Designing a small helical binder for PspB

The target is PspB, a bacterial membrane protein of the envelope stress response: MTIFSQELIWWIGMFEFPVMGGLFWLIWRTRTEGENALSHVQSLLEQRSTQLRDALSAFKLEVAKNYASHSDLRELEGRLTSHLLRIEAKLDTTALKAEAASAERVSKK

The starting binder has 66 residues: SPEEANRALRRPLRDLHDAVMPTASDVIAIGEGLPDGDDLIRDAELLAATQREVDALAERLVEANQ

Predicted starting complex, target first:
Amino acid sequence: MTIFSQELIWWIGMFEFPVMGGLFWLIWRTRTEGENALSHVQSLLEQRSTQLRDALSAFKLEVAKNYASHSDLRELEGRLTSHLLRIEAKLDTTALKAEAASAERVSKK
Amino acid sequence: SPEEANRALRRPLRDLHDAVMPTASDVIAIGEGLPDGDDLIRDAELLAATQREVDALAERLVEANQ
Repeated sequence: MTIFSQELIWWIGMFEFPVMGGLFWLIWRTRTEGENALSHVQSLLEQRSTQLRDALSAFKLEVAKNYASHSDLRELEGRLTSHLLRIEAKLDTTALKAEAASAERVSKK
Repeated sequence: SPEEANRALRRPLRDLHDAVMPTASDVIAIGEGLPDGDDLIRDAELLAATQREVDALAERLVEANQ
């Protein structure tokens, strides 16, 4: 007697293949969207990194030159810089996590 | 002079706004696609809000010079 009856094998196939296919599609979609989104932001930051640095530096210079006594403007400039640096750090960390996860998946195969 | 200072600030402010706002919007979209993206979204929203505060303050400085 076998516990691998035709119905059990049929059940495994009917459940496991759709679930595996759905999970594979979801993982592939999630990875592709994550990579595309990170690549898009990295490309924007690379294209705009000079523009952002120049624009922020020019803004900081004008604030320091002509608005040194306006503590609110200087405080806002500092907050802008701080938020940008945190965003860059979090994107770098997220990219490193995505690369590590991708490398782990490849080595498991 | 105040008018010269405002004129010298206008271009850098516009360039900064045009760089910051699209970047903040794109970063929010990325955070929505990530399971631990809430902190990223918050930082991007704060970046955009701070840019709007900078724009409002610059407008008030121009009005004060008139």

The binder's two helices, joined by a loop, lie along a mostly helical stretch of the target, roughly V41 to K97. The target offers nonpolar side chains such as L52, F59, L76, L80 and I87, interspersed with charged ones such as R79, R86 and K90. None of these binders has been made or tested, so all structures and binding effects are predictions. Mutations always refer to the binder, and each candidate is built from, and compared with, the best design so far.

The first candidate combines D36N and E53S, and the modelled interaction stays about the same. Binder D36, in the loop, loses its salt bridge to target K97. In the second helix, S53 still touches target L76 but cannot pair with R79 as the glutamate did. These salt bridges seem to add little, perhaps because water competes for the charges. The starting design stays.

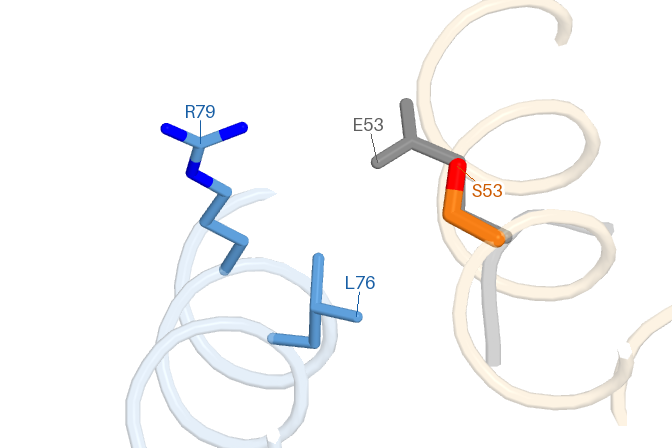
E53S beside target L76 and R79, with the old side chain gray, the new one orange and the target's residues blue. The close-ups each come from a single predicted structure, whose polar contacts are dashed; the text follows the consensus of the predictions, so the two can differ.

With P22A, predicted binding is essentially unchanged. Proline and alanine at this first-helix position both merely graze target R48, so there is little contact to gain or lose. The mutation is not kept.

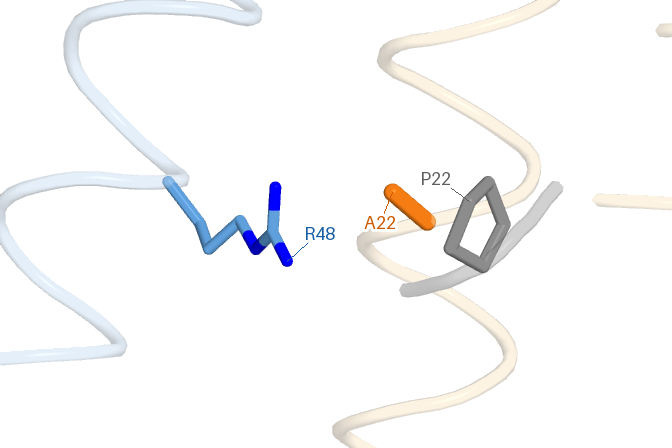
P22A next to target R48.

L9I, L16F, D36N and L61H together are computed to be unfavorable, and no reliable bound arrangement emerges. The binder's leucines had covered target F59 and Y67 (L9), A55, L56, F59 and L80 (L16), and Y67 (L61). D36N was tolerated earlier, so reshaping these nonpolar contacts is the likelier cause, though no single mutation can be blamed. All are dropped.

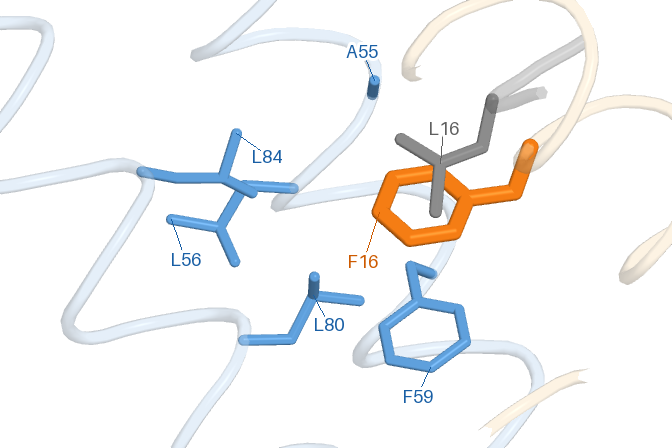
L16F among target A55, L56, F59, L80 and L84.

V54I makes the modelled interaction stronger. In the binder's second helix, valine touched target F59 and L76; isoleucine keeps both and also reaches L80. Its extra carbon probably fills spare room in this nonpolar patch. Elsewhere, binder L47 gains target L84, and binder I30 gains H40 and L44. This becomes the best design so far.

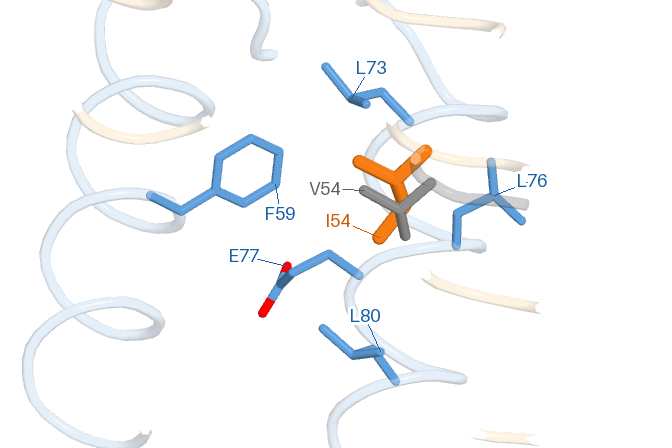
V54I with target F59, L73, L76, E77 and L80.

A candidate with L16V, V27N, I30V and I54V is far less likely to bind, by the model, which cannot place it with confidence. It undoes the previous gain, shortens the binder side chains facing target F59 and V41, and puts a polar amide where binder V27 met target I87. The combined loss of nonpolar surface is a plausible cause, and the candidate is discarded.

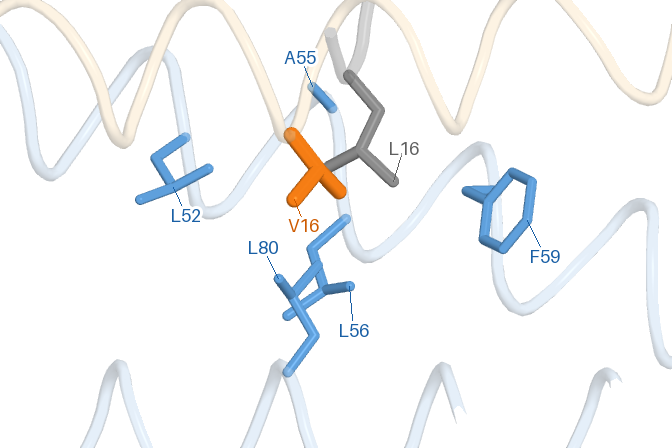
L16V laid onto the earlier design's pose, near target L52, A55, L56, F59 and L80.

Pairing I30M with L40A makes the modelled interaction much weaker, again without a dependable pose. Binder I30 had rested against target H40, V41 and L44, and binder L40 against I87, K90 and L91. Alanine probably leaves a gap, while methionine is more flexible than isoleucine, but their effects cannot be separated. Neither is kept.

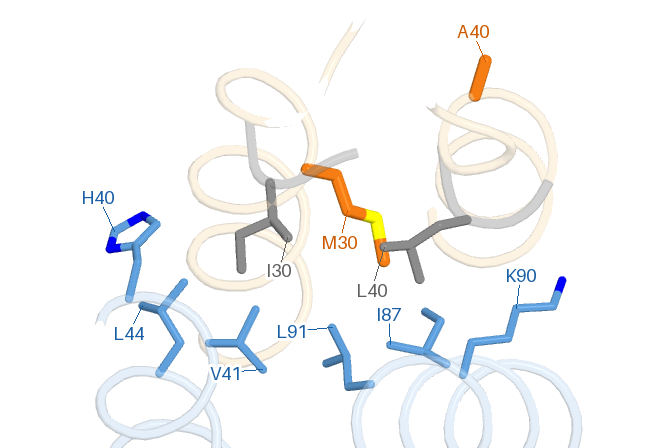
I30M and L40A laid onto the earlier design's pose, with target H40, V41, L44, I87, K90 and L91.

T23Y is computed to be favorable. The small threonine in the binder's first helix hardly reached target R48 and L52, whereas tyrosine lies against L45, R48, S49, L52, L84 and I87. The ring appears to fill a space between the target's helices, outweighing the contacts that binder D26 loses with target L44, and I30 with H40 and L44. Y23 joins I54 in the best design so far.

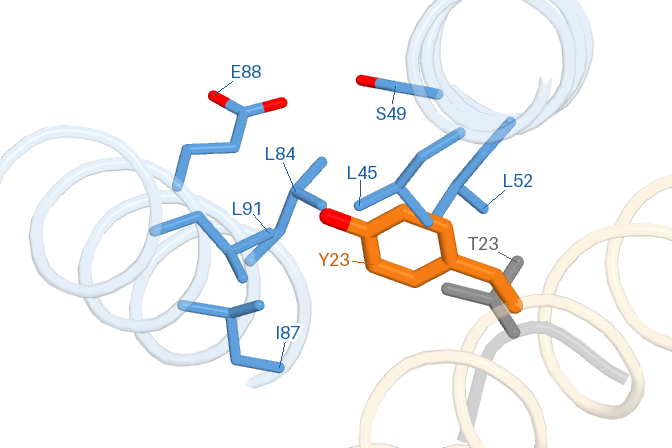
T23Y among target L45, S49, L52, L84, I87, E88 and L91.

With Y23K, D26R, E53F and L61I, the modelled interaction gets much weaker and no trustworthy pose remains. Lysine replaces the well-packed binder ring with a charged chain, and arginine puts a like charge where binder D26 paired with target R48. Either could be costly, but the changes near target R79 (E53F) and Y67 (L61I) may contribute too. The set is dropped.

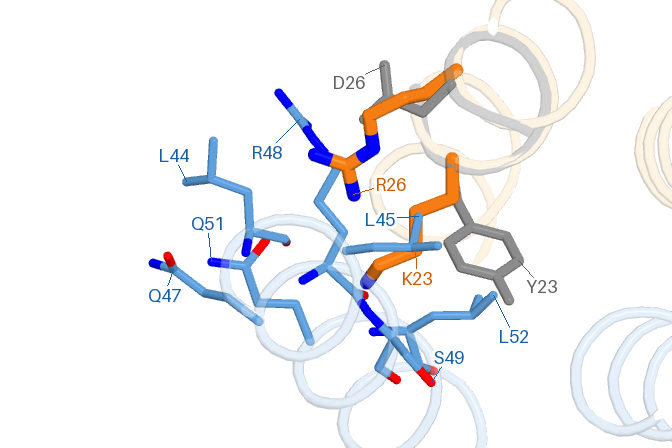
Y23K and D26R laid onto the earlier design's pose, near target L44, L45, Q47, R48, S49, Q51 and L52.

P12A with L46E is more likely to bind, by the model. Binder A12 keeps the proline's contact with target F59, though here not with E62, and alanine generally suits a helix better. Binder E46 still touches target H83 and adds a salt bridge to R86. Either mutation could account for the gain, and both are carried forward.

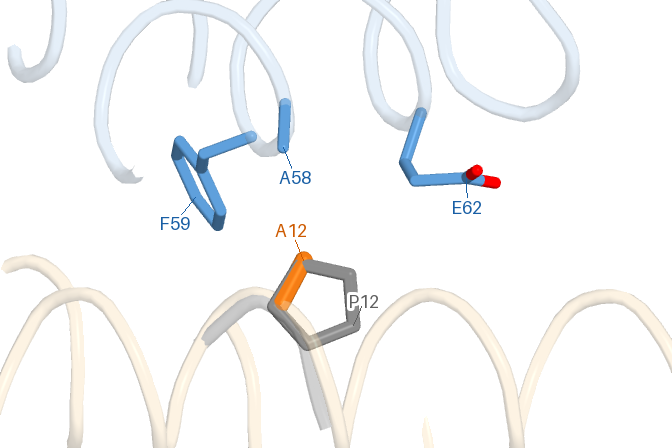
P12A beside target A58, F59 and E62.

The combination N6Q, A8K, L9T and E46D is computed to be unfavorable. Binder Q6 loses the hydrogen bond to target Y67, K8 brings a positive charge close to target K65, and T9 keeps Y67 but loses F59. The shorter binder D46 no longer pairs with target R86. Each change offers a possible explanation, and none is retained.

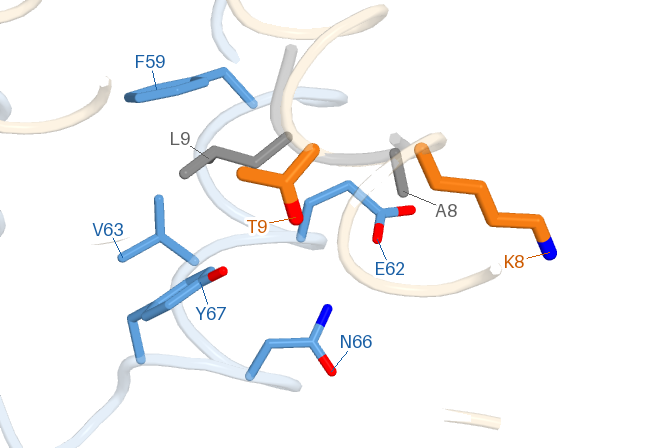
L9T and A8K near target F59, E62, V63, N66 and Y67.

P22S and L57F leave the modelled interaction about as strong as before. Binder S22 only brushes target R48, which the proline now leans on. Binder F57 keeps target D72 and L73 but trades L76 for H70. The binder's A5 and N6 gain backbone hydrogen bonds to target Y67, while its L16 loses L80 and its D36 loses K97. Gains and losses seem to cancel, and the pair is not adopted.

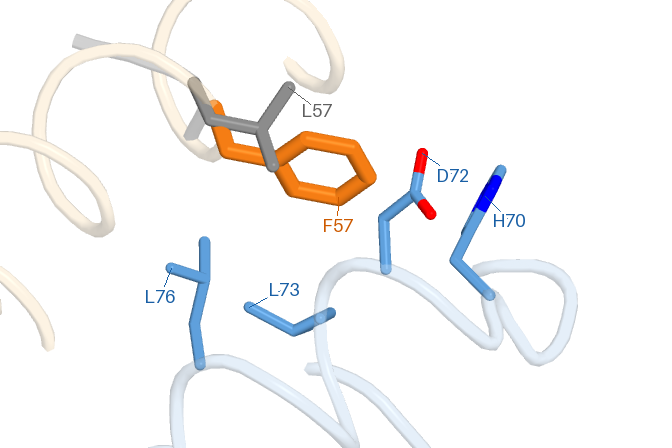
L57F with target H70, D72, L73 and L76.

L40Y plus E53V is far less likely to bind, by the model, and yields no convincing complex. Binder position 53 gave up its salt bridge to target R79 earlier without apparent cost, so suspicion falls on Y40, whose ring may not fit against target I87, K90 and L91. Valine's poor helix-forming tendency could also matter. Both are set aside.

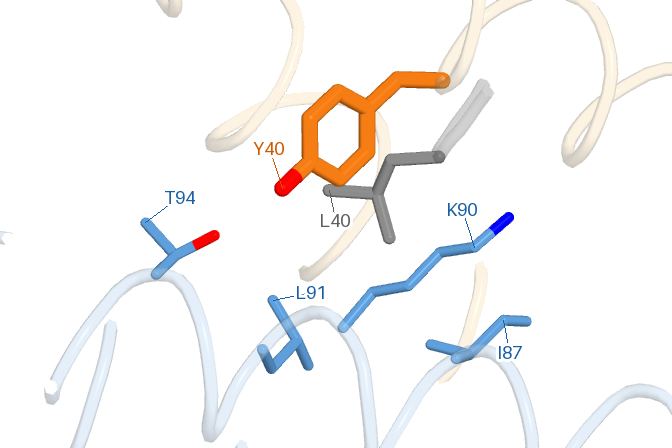
L40Y laid onto the earlier design's pose, near target I87, K90, L91 and T94.

When P22S, I30V, D43E and L57F come together, the modelled interaction gets stronger. Binder E43 keeps the aspartate's salt bridge to target R86 and contact with I87, gives up the bridge to K90, and adds a hydrogen bond to H83. Binder V30 sits only loosely near target V41, L45 and L91, while S22 and F57 behave as before. Since that pair alone changed little, the gain probably involves D43E, I30V or their interplay with it. All four enter the best design so far.

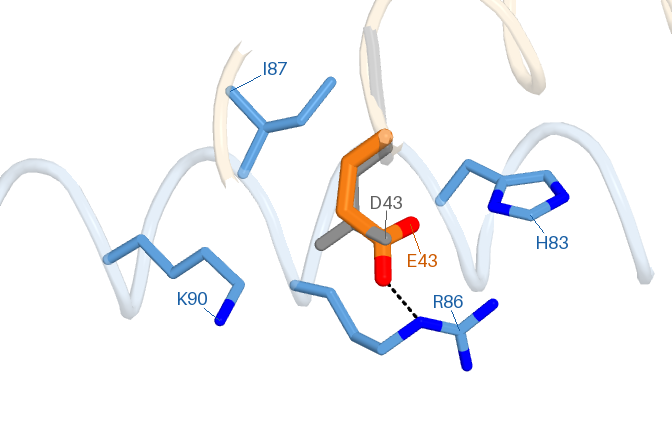
D43E with target H83, R86, I87 and K90.

A5I, L9I, L47G and L61F are computed to be strongly unfavorable, leaving the binder without a well-defined placement. Glycine strips away the binder side chain that covered target L80, H83, L84 and I87, and tends to destabilize helices. That makes it a natural suspect, but the other mutations all reshape the surface around target Y67. None goes forward.

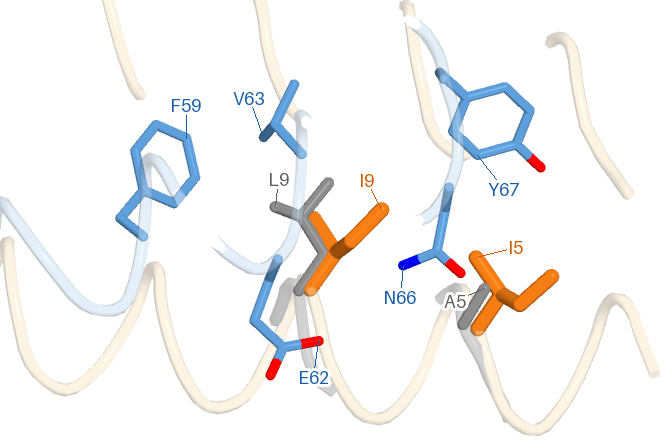
L9I and A5I near target F59, E62, V63, N66 and Y67.

L16Y makes the modelled interaction weaker. Like leucine, the binder's tyrosine touches target A55, L56 and F59, and it even reaches L80, although binder A5 loses its packing against target Y67. These contacts do not readily explain the decline; the ring or its hydroxyl may fit this nonpolar spot poorly. Leucine stays.

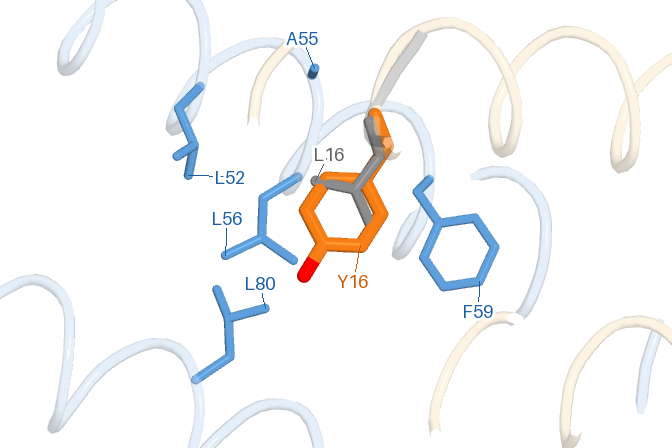
L16Y among target L52, A55, L56, F59 and L80.

With L40H alone, the binder is far less likely to bind, by the model, and has no reliable pose. Its leucine had nestled against target I87, K90 and L91, where histidine presents a flat, polar ring. Together with the candidates carrying alanine and tyrosine here, this suggests that both leucine's shape and its nonpolar character matter. L40 is retained.

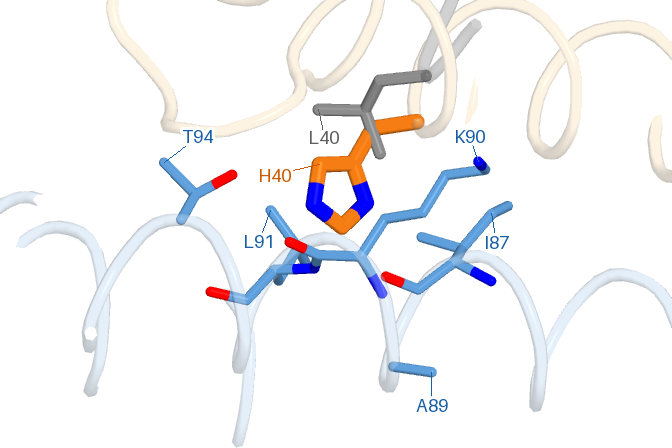
L40H laid onto the earlier design's pose, near target I87, A89, K90, L91 and T94.

S22A produces no appreciable change in the modelled interaction. The binder's alanine sits closer against target R48 than serine did, while binder Y23 loses target L45. Position 22 again looks tolerant, and serine remains.

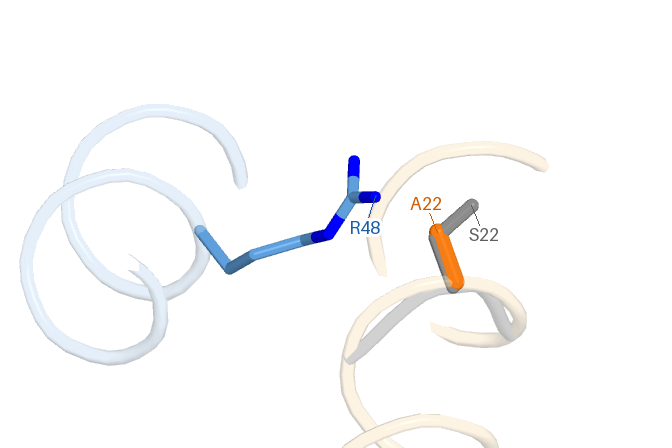
S22A next to target R48.

E46K is computed to be about neutral. Both binder side chains touch target H83, and by this stage E46 no longer bridges to target R86, which still pairs with binder E43. That may be why reversing the charge matters so little. E46 stays.

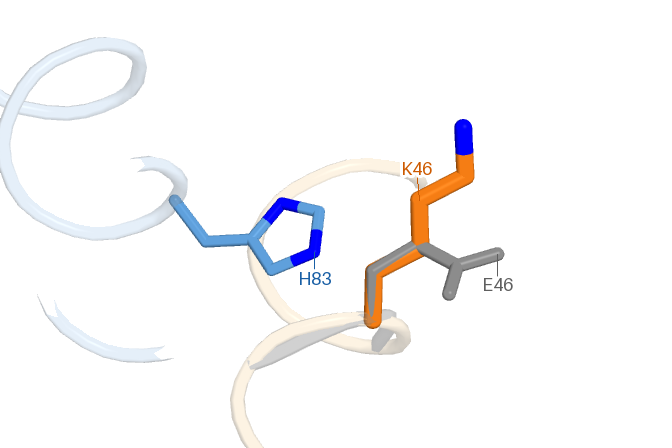
E46K beside target H83.

The best design overall carries P12A, P22S, T23Y, I30V, D43E, L46E, V54I and L57F. It has a confidently modelled interface and is predicted to be far more likely to bind than the start: SPEEANRALRRALRDLHDAVMSYASDVIAVGEGLPDGDDLIREAEELAATQREIDAFAERLVEANQ

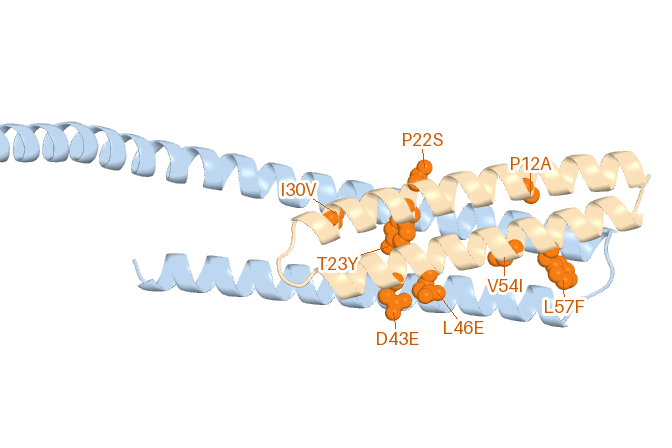
The final complex, with the target pale blue, the binder pale orange and the side chains that differ from the start as orange spheres.

On this target, the predictions favor a long, well-fitted nonpolar face. The clearest evidence supports tyrosine at binder position 23, between target L52 and I87; isoleucine at 54, against F59, L76 and L80; leucine at 40, against I87 and L91; and leucine at 16, against A55, L56 and F59. Binder L9, V27, L47 and L61 extend that face and seem worth keeping, though they were only changed in groups.

Among polar contacts, the favored design has acidic residues at binder 26 and 43, facing target R48 and R86, and N6 hydrogen bonding to target Y67, though none was varied alone. Binder positions 22 and 46 look permissive, and the salt bridges from 36 and 53 appear dispensable. The predictions argue against polar rings at binder 16 and 40 and, less directly, against shrinking the nonpolar side chains that carry the interface or placing positive charges beside target R48 and K65. Added bulk appears to help where there is space for it to fill.